Scientist: The starting design is a nanobody against a DUF982 domain-containing protein from Devosia.

The target is: MGLRNFASPVTLKSNVKSTRTFRVNNAADALDYLERFWRGARTREYRRAYAVCQSAVENLASAEAARGYLVAAAEGAGLLYRRSGHSQHAQ

The nanobody is: QVQLVESGGGLVQAGGSLRLSCAASGFTSRIIMMHWYRQAPGKEREWVAAIAIRGGKTHYADSVKGRFTISRDNAKNTVYLQMNSLKPEDTAVYYCNVDTLDERQRLPEYWGQGTQVTVSS

Predicted complex (target, then binder):
């Protein structure tokens, strides 16, 4: 695949209450997540993220633009997994 | 110079069909998605359908699924809305809207003048 990975991966949930997480390393992973595992509302931000990720797969948008749109959509839907500043909270 | 021009509206009887068009021009950023919205008198503007420029992924509001089809001209920044099985509830001014790529994630919003669709019973 001619895709560039994100500079850092995005860790996402399928819904607000899920304990399962998905590690997204590039725009192709992002499209798979958005199509198959997104259980939140398909908002305008969701639609934008999907479109930019598709463009990035075709090398018509940067990997970092795709990552940014994905994060914005997930954050607005409460699906962005965020560690606290103290990693020990993961347990 | 940014311009969005909707056309194709009119008066049609319930059960009828109309095809709306929207032409976009004057954009300096890449258009990534085109949308249709509508606004009925006394109601808030509601989203109807969207299509991604790359890959052609379509999205529809539940109220129009199966009756409306969004499409685009591959050679132009033109989007269409084929509206079939029209109902009086579809009466509204229809607007197109675009999203452009902004790497800072600030997305400008651009609106056209709209085109009136009136569905009589």
């Amino acid at each position: 695949m001619g895709l560039r990975n994100f500079a850092s991966p995005v860790t996402l949930k399928s819904n607000v209450k899920s304990t399962r997480t998905f590690r997204v390393n590039n725009a192709a992973d992002a499209l798979d997540y958005l199509e198959r595992f997104w259980r939140g509302a398909r908002t305008r931000e969701y639609r934008r993220a999907y479109a930019v990720c598709q463009s990035a797969v075709e090398n018509l948008a940067s990997a970092e633009a795709a990552r940014g749109y994905l994060v914005a959509a997930a954050e607005g839907a409460g699906l962005l997994y965020r560690r606290s500043g103290h990693s020990q909270h993961a347990q | 110079q940014v311009q969005l021009v909707e056309s194709g509206g009119g008066l049609v009887q319930a059960g009828g069909s109309l095809r709306l068009s929207c032409a976009a021009s004057g954009f300096t950023s890449r258009i990534i998605m085109m949308h249709w919205y509508r606004q009925a008198p006394g109601k808030e503007r509601e989203w109807v359908a969207a299509i991604a420029i790359r890959g052609g992924k379509t999205h529809y509001a539940d109220s129009v699924k199966g009756r409306f089809t969004i499409s685009r001209d591959n050679a132009k920044n033109t989007v269409y809305l084929q509206m079939n099985s029209l109902k009086p509830e579809d009466t509204a001014v229809y607007y197109c809207n675009v999203d452009t790529l902004d790497e800072r994630q600030r997305l400008p919003e651009y609106w056209g003048q709209g085109t009136q669709v009136t569905v009589s019973s």

How does it sit?

Colleague: Every structure and binding outcome here is a prediction, with nothing measured. Numbering runs sequentially along each chain, not by an antibody scheme.

The nanobody covers a largely helical surface. Its CDR3 residues Asp99 and Glu109 form salt bridges with target arginines, while Leu101 and Leu107 lie against target Tyr69. CDR1 and CDR2 gather around target Arg47 and Ala51, and CDR2 also reaches two target glutamates.

Scientist: In CDR3, Asp99 pairs with target Arg44 and Arg48. What does D99R do?

Colleague: It is predicted to diminish binding severely. No reliable pose emerges, probably because a positive charge now faces two arginines.

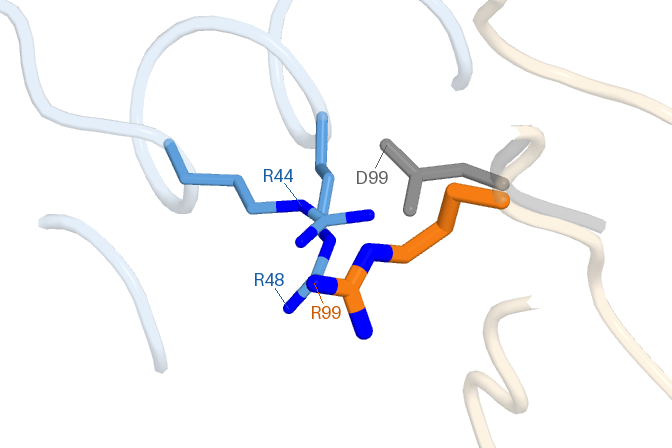
D99R overlaid on the earlier pose near target Arg44 and Arg48, with the old side chain gray, the new one orange and target residues blue. These views use one predicted model apiece and draw its polar contacts as dashes; the text follows the consensus of the predictions, so the two can differ.

Scientist: And K57A in CDR2? Lys57 pairs with target Glu35 and rests on Tyr50, but sits near the target's positive Arg42.

Colleague: Predicted binding diminishes. Ala57 still touches target Tyr50 but has no salt bridge, which suggests that the bridge outweighs any repulsion from Arg42.

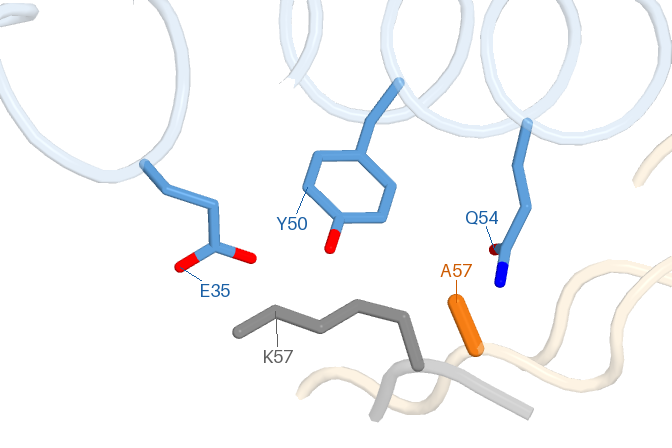
K57A with target Glu35, Tyr50 and Gln54.

Scientist: Ala52, also in CDR2, touches target Ala51. What about A52I?

Colleague: This is predicted to boost binding, and the variant becomes the incumbent, the design that further substitutions build on. Ile52 reaches target Tyr50 as well as Ala51, so it likely buries more nonpolar surface.

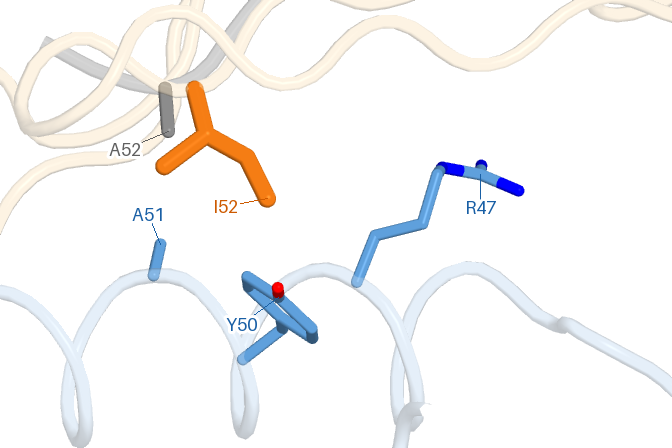
A52I with target Arg47, Tyr50 and Ala51.

Scientist: How does G55N fare? That CDR2 glycine only grazes target Gln54 and Glu58.

Colleague: It is expected to diminish binding sharply. Asn55 just brushes target Gln54, and the contacts don't explain the drop. The loop may need a backbone shape that glycine adopts more easily.

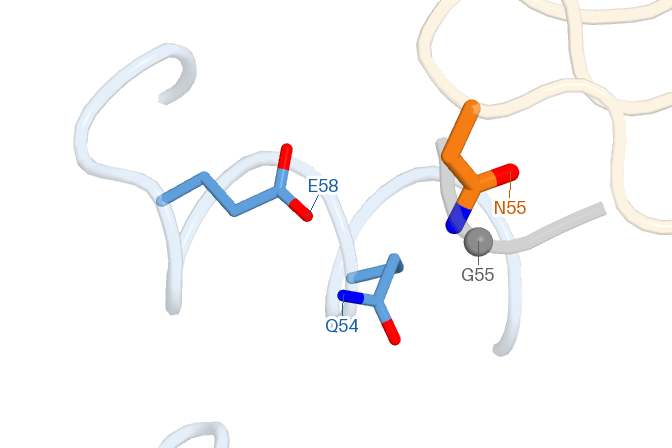
G55N with target Gln54 and Glu58.

Scientist: Take I32W, R54L and D99Y together. On the target, Ile32 touches Ala51, Arg54 pairs with Glu58 and lies along Gln54, Ser55 and Leu60, and Asp99 holds Arg44 and Arg48.

Colleague: Modelled binding is greatly diminished, with no dependable pose. Lost salt bridges and crowding by the aromatic rings are plausible causes, but this variant can't separate them.

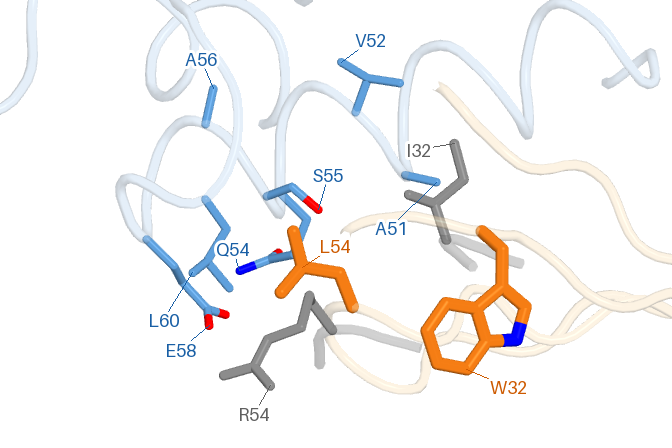
R54L and I32W overlaid on the earlier pose, with target residues including Ala51, Gln54, Glu58 and Leu60.

Scientist: What if K57V replaces the lysine that meets target Glu35 and Tyr50?

Colleague: That is predicted to diminish binding steeply. Val57 keeps the tyrosine contact, but like alanine it cannot pair with target Glu35, again pointing to the value of the charge.

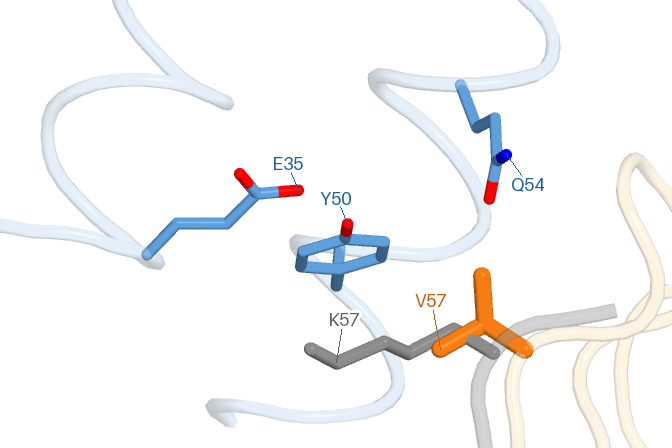
K57V with target Glu35, Tyr50 and Gln54.

Scientist: Consider I52A, G55S and K57S, all in CDR2. Ile52 covers target Tyr50 and Ala51, Gly55 skims target Gln54 and Glu58, and Lys57 bridges to target Glu35.

Colleague: The prediction is for much diminished binding, and the nanobody can't be placed with confidence. Undoing the isoleucine gain, replacing the glycine and removing the charge may all contribute.

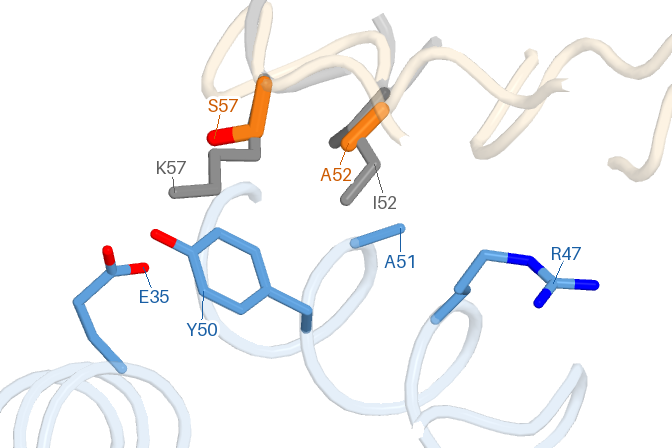
K57S and I52A overlaid on the earlier pose, with target Glu35, Arg47, Tyr50 and Ala51.

Scientist: And I52L, D99S and E109Q? Ile52 sits on target Tyr50 and Ala51, both acids pair with target Arg44, and Asp99 also with Arg48.

Colleague: Together they are predicted to diminish binding heavily, leaving no trustworthy pose. Neutralizing both partners of target Arg44 seems the likeliest cause, though leucine's different shape could matter too.

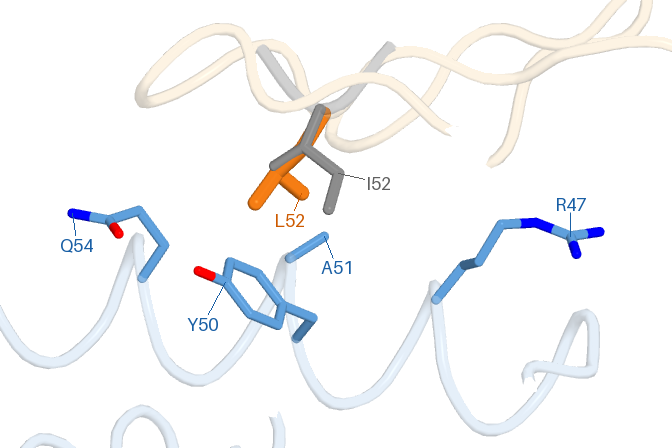
I52L overlaid on the earlier pose, with target Arg47, Tyr50, Ala51 and Gln54.

Scientist: Ala50 in CDR2 hardly reaches target Arg47. What happens with A50V?

Colleague: Computed binding diminishes a great deal. Val50 makes equally little contact, and binder His59 loses its packing against that arginine. Extra bulk here may disturb the neighbouring side chains.

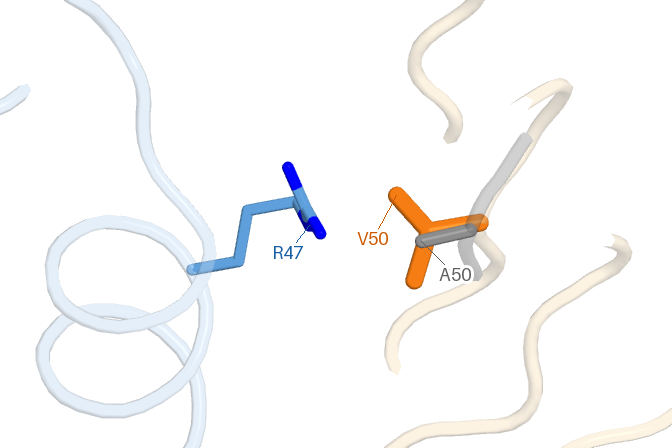
A50V with target Arg47.

Scientist: What about R54Q, N97W and D102E? Arg54 pairs with target Glu58, while in CDR3 Asn97 brushes target Arg44 and the Asp102 backbone hydrogen-bonds to target Tyr69.

Colleague: This set is predicted to diminish binding drastically. Without a credible pose, the cause is uncertain, although tryptophan may be too large for position 97.

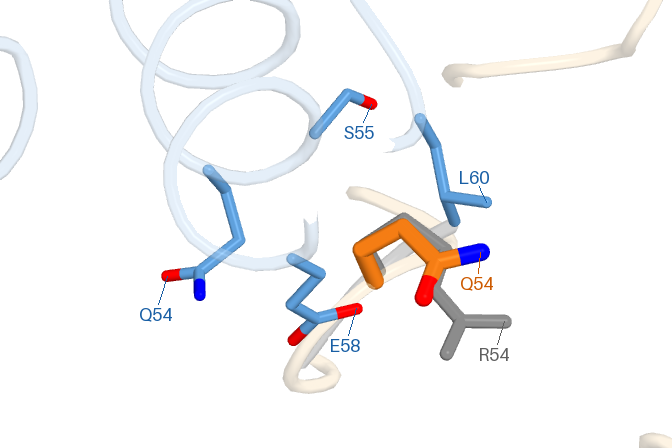
R54Q with target Gln54, Ser55, Glu58 and Leu60.

Scientist: Ile32 in CDR1 rests on target Ala51. How does I32N do?

Colleague: Predicted binding is strongly diminished, and no clear pose remains. Asparagine is similar in size but polar, so this spot probably needs nonpolar packing.

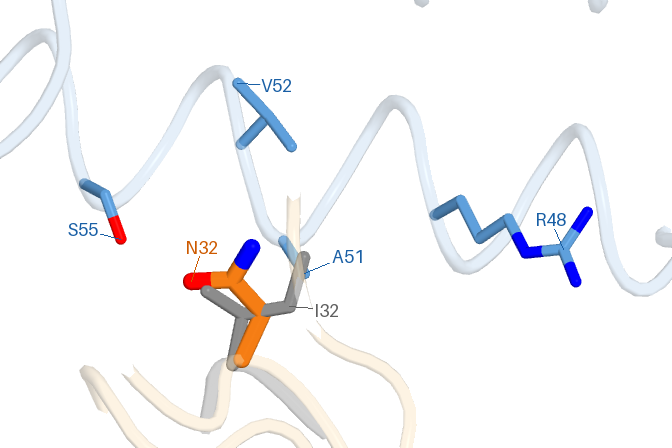
I32N overlaid on the earlier pose, with target Arg48, Ala51, Val52 and Ser55.

Scientist: Now M33L, R54V and D99E. Met33 in CDR1 lies against target Arg47 and Arg48, Arg54 bridges to target Glu58, and Asp99 to target Arg44 and Arg48. What follows?

Colleague: The trio is predicted to boost binding and joins A52I in the incumbent. Leu33 keeps both arginine contacts and adds target Ala51. Val54 touches target Gln54 and Glu58, giving up the salt bridge and the contacts with Ser55 and Leu60. Glu99 retains both of its bridges. No single substitution can take the credit, but in this combination position 54 can do without its charge.

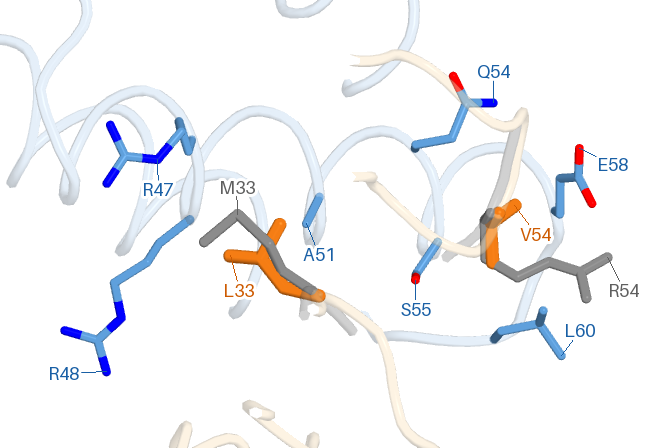
R54V and M33L with target residues including Arg47, Arg48, Ala51, Gln54 and Glu58.

Scientist: What of A50I, K57T and L107I? Ala50 grazes target Arg47, and Lys57 pairs with target Glu35. Leu107 in CDR3 nestles against target Arg48, Val52 and Tyr69, with backbone hydrogen bonds to Arg48 and Tyr69.

Colleague: They are expected to diminish binding greatly. Ile50 contacts target Arg47 while binder His59 loses it, echoing A50V. Thr57 lacks the salt bridge, and Ile107 loses target Val52 and the bond to Tyr69. Any of these could contribute.

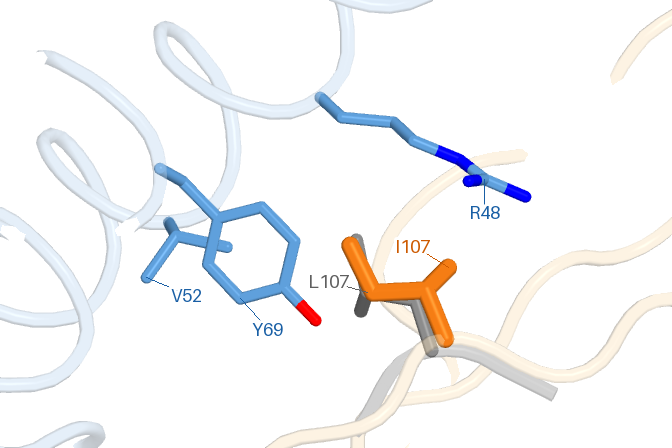
L107I with target Arg48, Val52 and Tyr69.

Scientist: And L107N alone, starting from those same leucine contacts?

Colleague: Predicted binding is essentially unchanged, so the incumbent keeps leucine. Asn107 stays against target Arg48 and hydrogen-bonds to Tyr69, while binder Leu101 picks up target Val52. These contacts may offset what is lost.

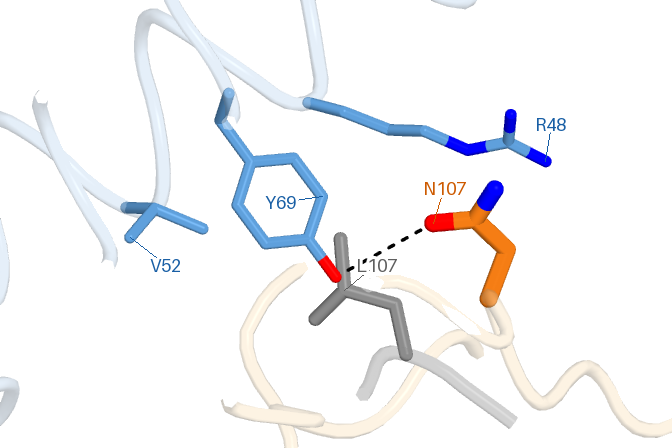
L107N with target Arg48, Val52 and Tyr69.

Scientist: Glu109 pairs with target Arg44. What does E109D change?

Colleague: Modelled binding stays about level, and the substitution isn't kept. Asp109 makes the same bridge, so either acid seems able to reach.

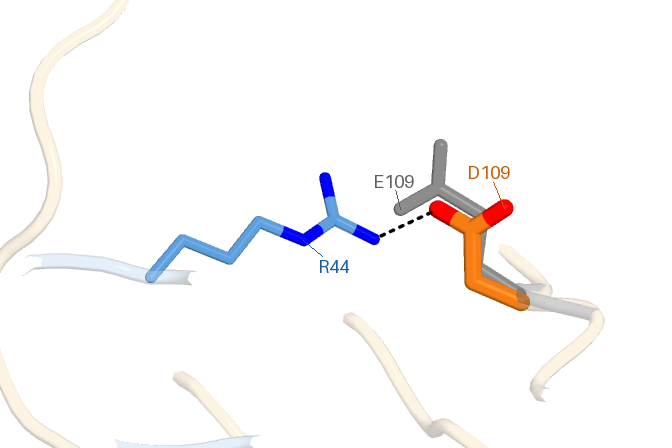
E109D with target Arg44.

Scientist: How about R30E, L101Y and R106K? Arg30 in CDR1 leans on target Leu60, while in CDR3 Leu101 meets target Ala61 and Arg106 skims target Tyr69.

Colleague: The combination is predicted to diminish binding severely and yields no reliable pose. The charge reversal or the bulky tyrosine could be responsible.

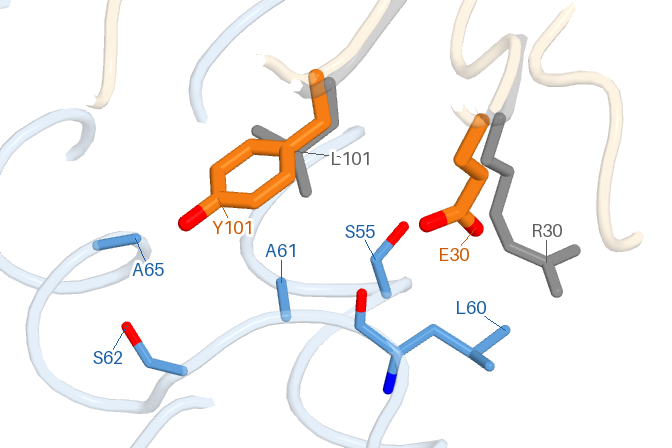
L101Y and R30E overlaid on the earlier pose, with target Ser55, Leu60, Ala61, Ser62 and Ala65.

Scientist: And R106K by itself, at that glancing contact with target Tyr69?

Colleague: It leaves predicted binding much as it is, and the incumbent stands. Lys106 is just as peripheral, which suggests that the previous loss comes from R30E, L101Y or both.

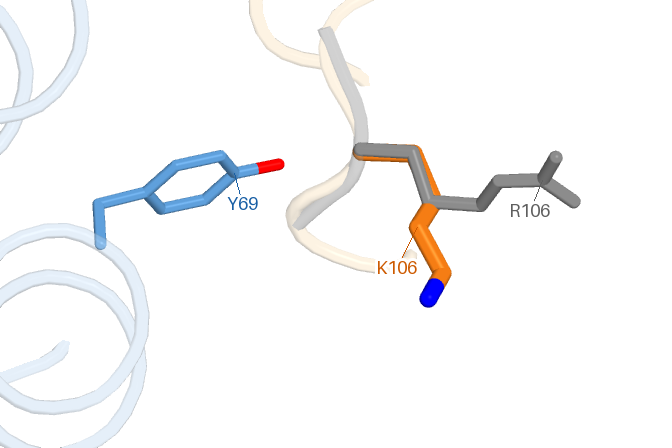
R106K with target Tyr69.

Scientist: His59 in CDR2 lies against target Tyr46 and Arg47. What does H59L do?

Colleague: It is predicted to boost binding, making this variant the incumbent. Leu59 keeps both contacts and adds target Arg42, while the binder's framework Tyr37 gains a hydrogen bond to target Arg47. Leucine probably fits well against the tyrosine ring and the arginines' hydrocarbon stems.

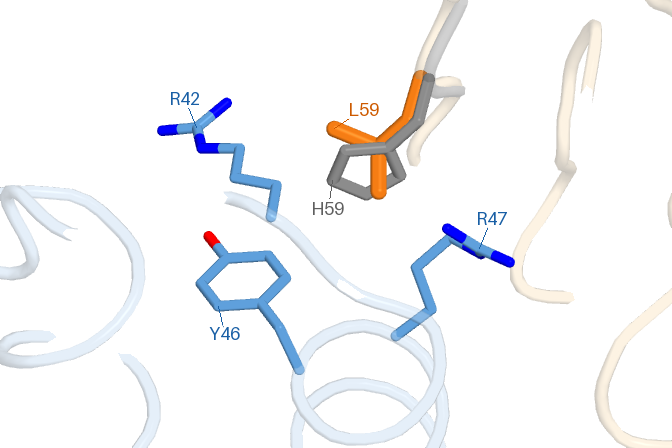
H59L with target Arg42, Tyr46 and Arg47.

Scientist: Which design is best overall?

Colleague: The one carrying M33L, A52I, R54V, H59L and D99E, which together are predicted to boost binding greatly over the start, with a confidently modelled interface.

Its sequence is: QVQLVESGGGLVQAGGSLRLSCAASGFTSRIILMHWYRQAPGKEREWVAAIIIVGGKTLYADSVKGRFTISRDNAKNTVYLQMNSLKPEDTAVYYCNVETLDERQRLPEYWGQGTQVTVSS

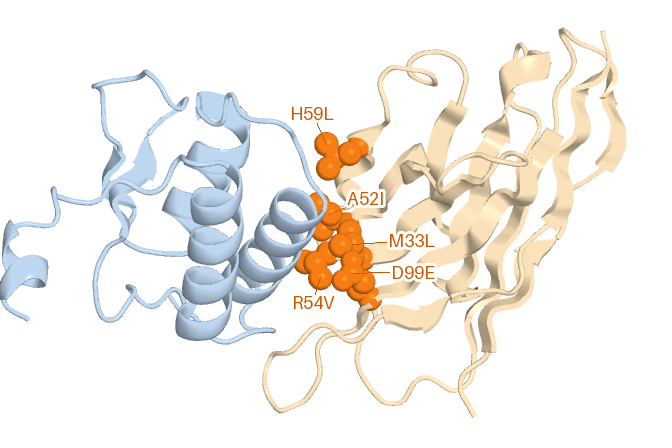
The whole final complex, with the target pale blue, the binder pale orange and side chains that differ from the start as orange spheres.

Scientist: So what does this target want from a binder?

Colleague: The predictions favor nonpolar packing flanked by matched charges. That means acids at binder position 99, facing target Arg44 and Arg48, and at 109, facing Arg44, plus lysine at 57 for target Glu35. Between them, aliphatic side chains at 32, 33, 52 and 59 cover the target helix around Arg47, Tyr50 and Ala51. There is some latitude elsewhere: 106 accepts lysine, 107 asparagine and 109 aspartate, while 54 accepts valine, at least alongside M33L and D99E.

The predictions also favor keeping binder Ala50 and Gly55 small, although they make little contact. They argue against a positive charge at 99, a polar residue such as asparagine at 32, or losing the lysine at 57, and less directly against an acid at 30 or large rings at 97 and 101.